Mutating a nanobody against a YtkA-like domain protein

The target is a YtkA-like domain-containing protein from Rhodobacterales.

Target sequence: MKTLATLLSMLCANLWATTALACQSEAEAKPLISTSPGEVSGVAILEPIPLSQPFGLQLLFCGKDATTIKEIKVGAVMPAHQHGMNYTPVVDALGDGRFAVSGMVFHMPGLWAVQIAATGRAMPMYFTLEVHAR

Starting nanobody, numbered sequentially along its chain: EVQLVESGGGLVQAGGSLRLSCAASGSISDYNPMRWYRQAPGKQRELVASIFGRRLTAYVDSVKGRFTISRDNAENTLYLQMNSLKPEDTAVYYCWDYDFGRGGKEYWGQGTQVTVSS

Computed backbone of the complex, before any changes:
Amino acid sequence: MKTLATLLSMLCANLWATTALACQSEAEAKPLISTSPGEVSGVAILEPIPLSQPFGLQLLFCGKDATTIKEIKVGAVMPAHQHGMNYTPVVDALGDGRFAVSGMVFHMPGLWAVQIAATGRAMPMYFTLEVHAR
Amino acid sequence: EVQLVESGGGLVQAGGSLRLSCAASGSISDYNPMRWYRQAPGKQRELVASIFGRRLTAYVDSVKGRFTISRDNAENTLYLQMNSLKPEDTAVYYCWDYDFGRGGKEYWGQGTQVTVSS
Repeated sequence: MKTLATLLSMLCANLWATTALACQSEAEAKPLISTSPGEVSGVAILEPIPLSQPFGLQLLFCGKDATTIKEIKVGAVMPAHQHGMNYTPVVDALGDGRFAVSGMVFHMPGLWAVQIAATGRAMPMYFTLEVHAR
Repeated sequence: EVQLVESGGGLVQAGGSLRLSCAASGSISDYNPMRWYRQAPGKQRELVASIFGRRLTAYVDSVKGRFTISRDNAENTLYLQMNSLKPEDTAVYYCWDYDFGRGGKEYWGQGTQVTVSS
């Protein structure tokens, strides 16, 4: 009887630990800047960024309301040049606040702002991440 | 400080069209999100449409397919094209801007009245 209770306790603890570690323990994760700080936070995990070649990233949203994010749209601009990305990337929802983005293409070197719109909820949220393409 | 001034409101018959403008006193860019909100008499202010970048648009369900948000960064102006207007679209329409680059500060316009008659 004690062994069954111990196993159930370990399973519950593992679920909680996994959720907390996912947002704070991701290697090379970069924080997203949000228009609605405090309710939902997020991180990006980027592939290497080759010029004029497709690359991808993963997005992980965390916090009390992260499960309300059902759909995202992704784009990018160069803030200094007002130039946008010419391609629409593909977004796949992976569950548990995680999204895979593929087909990003930066055709110019310099500072890019990755732009993320979290939609499919009553109030859209916006996030940005500045990265350099070399 | 950014100032936002809405215009283009007025009285229109149901089924008609209006184009709202929001002129900004400072530079606008694709880097910052902008929105249109509306407030009908006796109701809370609600989101109508928002834009971030060139292609990241969102609309409340009741206006999808009828309203189009856009902006012209060279003219420092946000637009709302409103087609197939209905009496329930009657409200004061407000422009909203958010500046990521200044520690996350939001700005509101004064509003423009839209009245749609039956």

Every structure and outcome here is computed, so each verdict comes from a predicted interface and none from a laboratory measurement.

1. What happens when the nanobody takes Y31→M and P33→V in CDR1 and F52→M in CDR2? The starting design has no reliable placement on the target, so the old residues' contacts are unknown. The trio is predicted to strengthen binding, and this mutant becomes the running best. M31 lies against target P79 and A113, V33 against target Y126, and M52 against target Q115 and Y126. Flexible methionines may fit these strands better than rigid rings, though the mutations are not tested separately here.

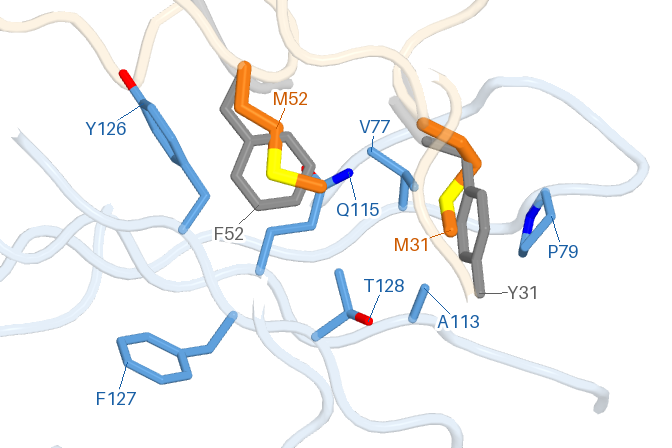
Y31→M and F52→M near target P79, A113, Q115 and Y126, with old side chains gray, new ones orange and target residues blue. These views use one predicted model apiece and draw its polar contacts as dashes; the text counts only contacts that most of the models share.

2. Binder V33 touches target Y126, M52 touches target Q115 and Y126, and R35 in CDR1 hydrogen-bonds to the backbone of target P124. What do V33→M, R35→V and M52→L do? They are predicted to weaken binding greatly, leaving no dependable arrangement of the complex. Valine cannot make arginine's side-chain hydrogen bond, which may be part of the cost.

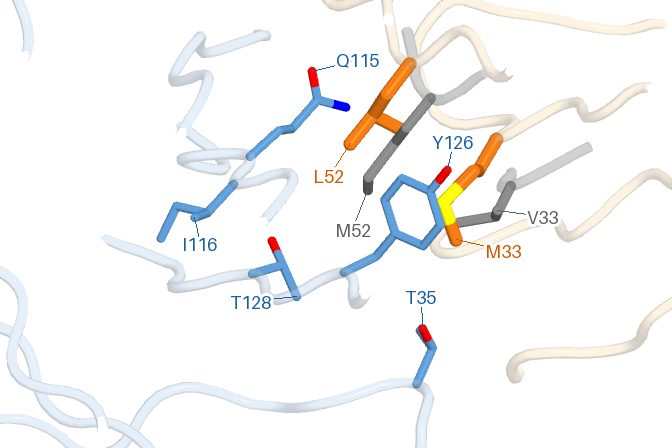
M52→L and V33→M with target T35, Q115 and Y126.

3. In CDR3, F100 rests against target I33, S34, T35, Y126, F127 and T128. How does F100→W fare? This mutation is predicted to strengthen binding greatly and joins the running best. W100 touches only target I33, T35 and T128, but binder R35 now reaches target M123, M52 reaches target T35, and L56 reaches target I116. The larger ring may seat the whole nanobody more snugly despite having fewer partners itself.

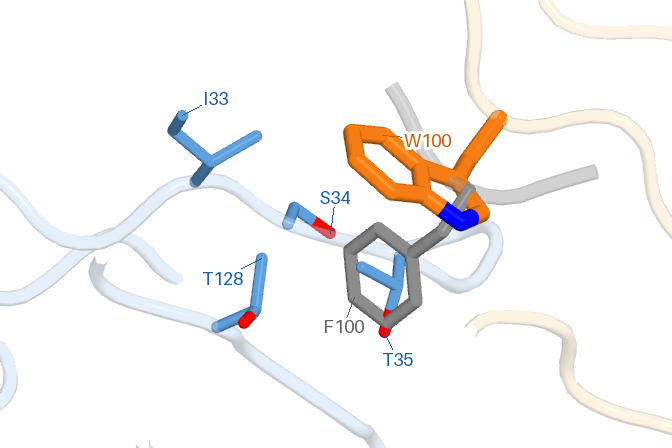
F100→W with target I33, S34, T35 and T128, the old binder laid onto the new pose.

4. What follows from D30→P, V33→I and R35→H, all in CDR1? D30 contacts target V77 and makes a backbone hydrogen bond to target Q115, V33 meets target T35 and Y126, and R35 engages target M123 and P124. The set is predicted to weaken binding and is dropped. P30 and I33 keep the old contacts, with P30 adding target Q82, but H35 only grazes target M123 and Y126. Elsewhere, binder T57 gains a hydrogen bond to target K73 while some packing on target T35, S36 and P37 disappears. Histidine's missing bond to target P124 is one plausible cause.

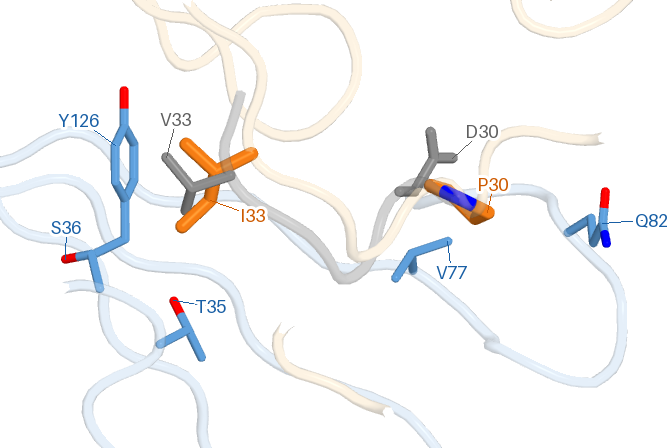
D30→P and V33→I with target T35, V77, Q82 and Y126.

5. Binder V33 and M52 both contact target T35 and Y126, and M52 also meets target Q115, which neighboring binder G53 just brushes. What is the effect of V33→H, M52→L and G53→R? Predicted binding weakens sharply, and the nanobody cannot be placed with confidence. Added bulk at 33 or 53 could crowd the interface, but no single mutation can be blamed.

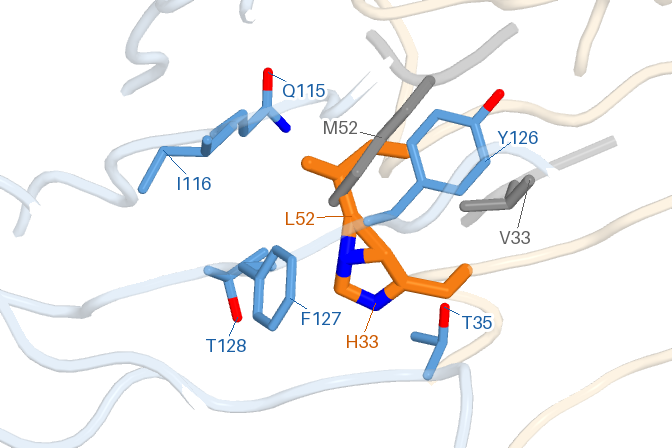
M52→L and V33→H with target T35, Q115 and Y126.

6. How do M31→T, T57→L and W100→I compare with the running best? There, M31 touches target A113, T57 in CDR2 makes a backbone hydrogen bond to target K73, and W100 covers target I33, T35 and T128. The combination is predicted to weaken binding severely, and no trustworthy complex emerges. Losing the large ring at 100 is a reasonable suspect given mutant 3, although all three loops change at once.

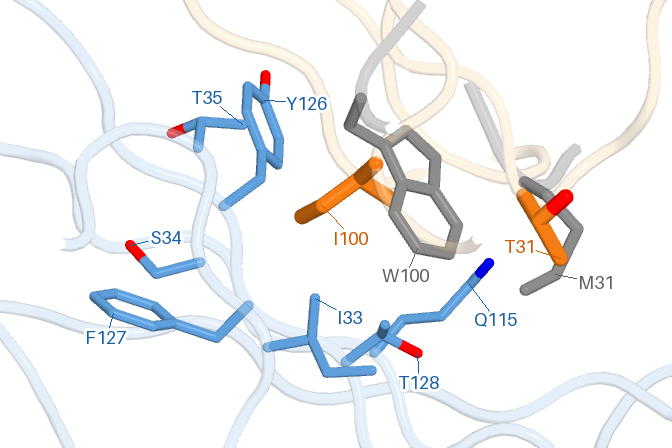
W100→I and M31→T with target I33, T35, Q115 and T128.

7. A58 in CDR2 sits against target P124. What does A58→R do? It is predicted to weaken binding greatly, with no settled position for the nanobody. A long, charged side chain probably does not fit where a methyl group meets the proline ring.

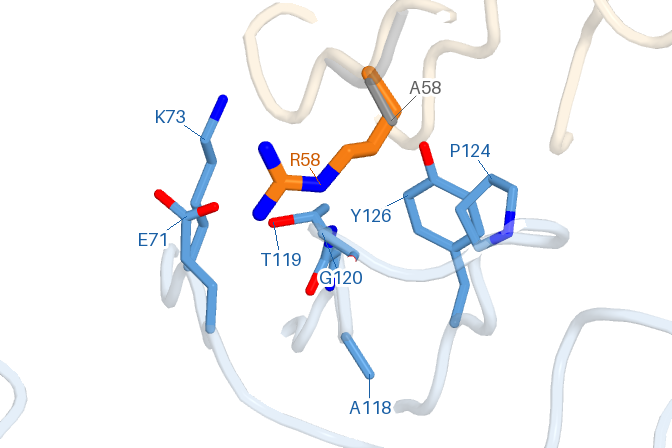
A58→R laid onto the earlier design's pose, with target E71, K73, P124 and Y126.

8. Binder R35 leans on target M123 and hydrogen-bonds to the backbone of target P124. What comes of R35→K? Binding is expected to weaken steeply, and the placement becomes uncertain. Positive charge alone seems insufficient: lysine is shorter and lacks the flat guanidinium group that offers several hydrogen-bond donors to a backbone carbonyl.

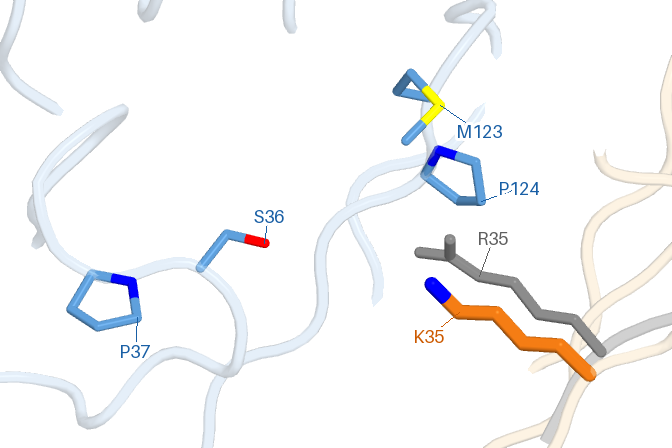
R35→K with target S36, P37, M123 and P124.

9. What about S50→F in CDR2, where the serine both touches and hydrogen-bonds to target Y126? The mutation is predicted to weaken binding greatly and yields no credible docking. Phenylalanine removes the hydroxyl and probably intrudes on the space the target's tyrosine needs.

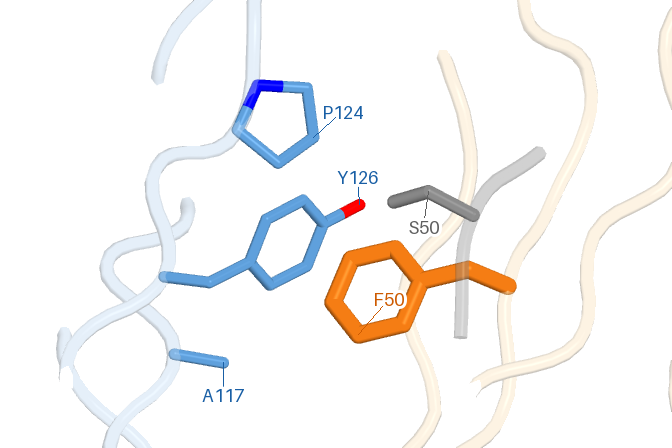
S50→F with target A117, P124 and Y126.

10. Y98 in CDR3 lies along the target loop of T35, S36 and P37. How does Y98→W fare? A large weakening of binding is predicted. W98 merely skims target T35, while binder M52 loses target T35 and L56 loses target I116 and A117. The wider ring seems to match this loop poorly and may shift CDR2 as well.

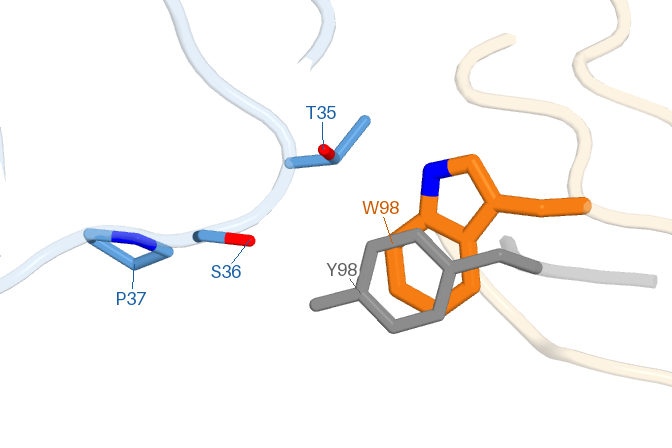
Y98→W with target T35, S36 and P37.

11. What if binder S50, the hydrogen-bond partner of target Y126, is changed by S50→R? This is predicted to weaken binding drastically, and no clear binding mode remains. Arginine can donate hydrogen bonds, so the likely trouble is its size, perhaps compounded by its charge.

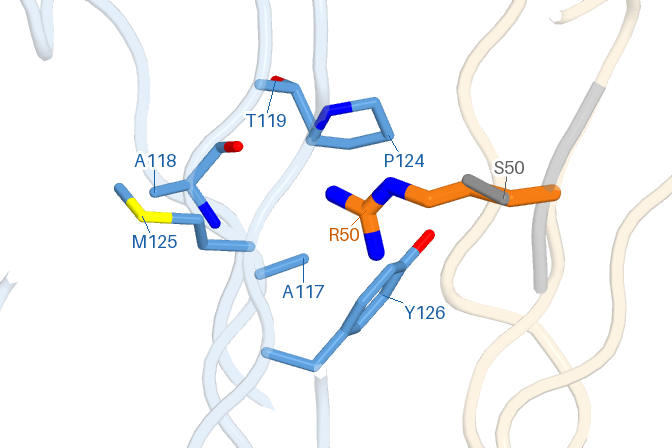
S50→R laid onto the earlier design's pose, with target A117, T119, P124 and Y126.

12. I51 in CDR2 makes only glancing contact with target Y126. What is the result of I51→F? Computed binding is much weaker, and the complex has no reliable geometry. The contacts do not explain this, though the position usually points into a nanobody's core, where a ring could distort CDR2.

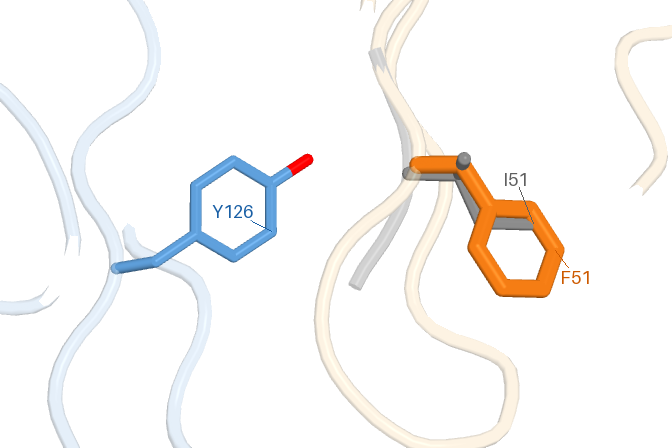
I51→F laid onto the earlier design's pose, with target Y126.

13. Binder V33 touches target T35 and Y126. What does V33→P, a return to the starting residue, do? It is predicted to weaken binding greatly. P33 keeps both partners, and binder M31 and W100 gain contacts, but M52, W96 and Y98 lose target T35, P37 and S36, respectively. Contacts at 33 offer no explanation; proline's constrained backbone may alter how the nanobody meets that target loop.

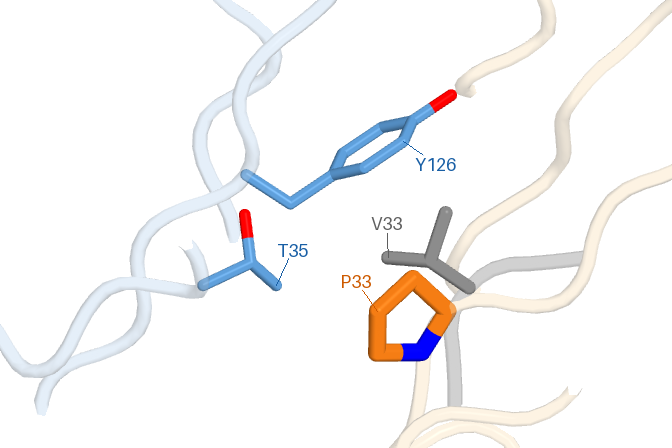
V33→P with target T35 and Y126.

14. With binder V33 still against target T35 and Y126, how does V33→N fare? The mutation is predicted to strengthen binding and enters the running best. N33 stays against target Y126 and hydrogen-bonds to the backbone of target T35. A compact amide probably helps by satisfying a polar backbone group that valine could only cover.

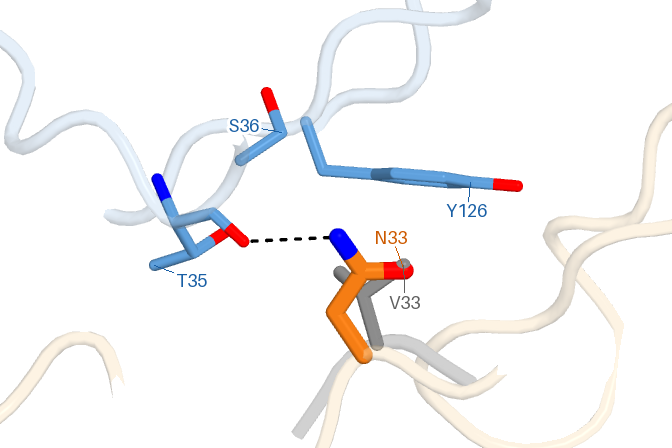
V33→N with target T35, S36 and Y126.

15. R54 in CDR2 has no lasting contact with the target. What is the effect of R54→Y? Predicted binding weakens by a wide margin. Y54 brushes target V77, binder D30 loses that same residue, and N33 loses its bond to target T35. The ring may disturb CDR1, which suggests that a position without contacts is not necessarily free to change.

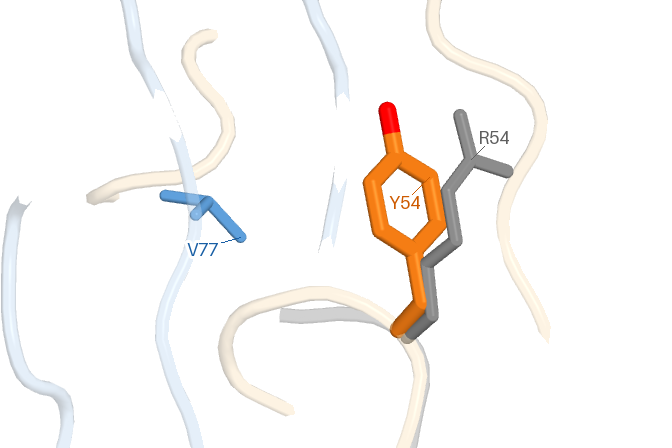
R54→Y with target V77.

16. What does D30→T do, given that binder D30 touches target V77 and bonds through its backbone to target Q115? It is predicted to weaken binding severely, leaving the nanobody's position unresolved. A backbone bond does not itself require aspartate, but branched threonine may favor a different loop shape or fit less well beside target V77.

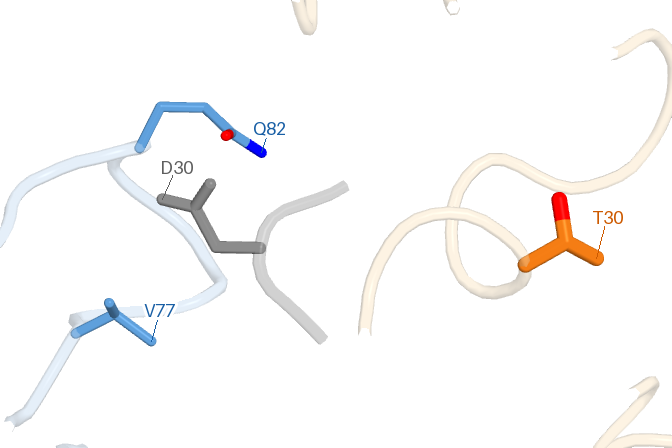
D30→T laid onto the earlier design's pose, with target V77 and Q82.

17. Binder S50 bonds to target Y126, R55 in CDR2 has no consistent target partner, and Y98 lines target T35, S36 and P37. What follows from S50→W, R55→Q and Y98→D? Together they are predicted to weaken binding greatly, with no convincing complex. Bulk at 50 would fit the pattern of mutants 9 and 11, and losing the ring at 98 may add to the cost.

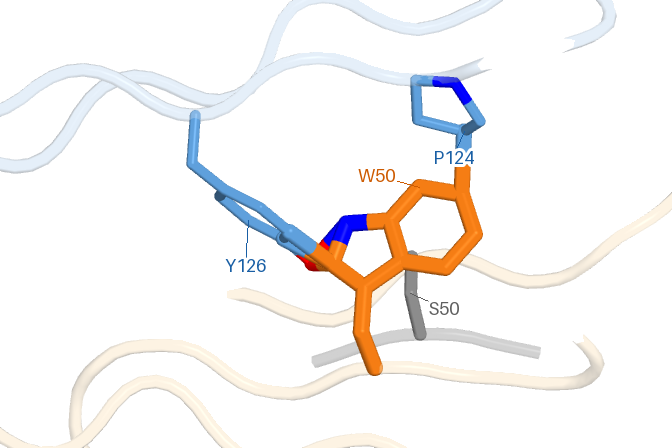
S50→W with target P124 and Y126.

The overall best is mutant 14, which differs from the start by Y31→M, P33→N, F52→M and F100→W. These mutations together are predicted to strengthen binding greatly, and the modelled interface is moderately confident.

Its sequence: EVQLVESGGGLVQAGGSLRLSCAASGSISDMNNMRWYRQAPGKQRELVASIMGRRLTAYVDSVKGRFTISRDNAENTLYLQMNSLKPEDTAVYYCWDYDWGRGGKEYWGQGTQVTVSS

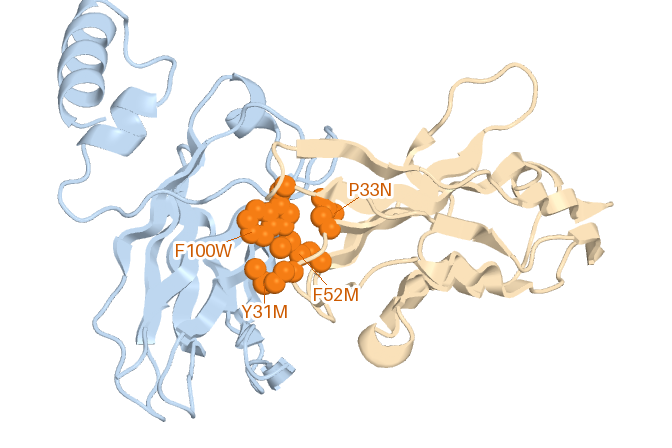
The whole final complex, with the target pale blue, the binder pale orange and side chains that differ from the start as orange spheres.

The predictions favor a binder that surrounds target Y126 with a small hydroxyl at 50, a compact amide at 33 that also bonds to the backbone of target T35, and methionine at 52. Near target M123 and P124, they favor arginine at 35 and a small residue at 58, supported by framework Y37 and L47. CDR3 meets the target loop from I33 to P37 with aromatic rings, preferably tyrosine at 98 and tryptophan at 100, alongside W96. Binder D30, M31, L56 and T57 cover the target strands around K73, V77, A113 and Q115 through packing and backbone bonds, although neither methionine is tested alone.

The same predictions argue against bulk at binder positions 50, 51 and 58, proline at 33, threonine at 30 and tyrosine at 54. They also warn against assuming that similar residues are interchangeable, since R35→K and Y98→W are each predicted to weaken binding greatly.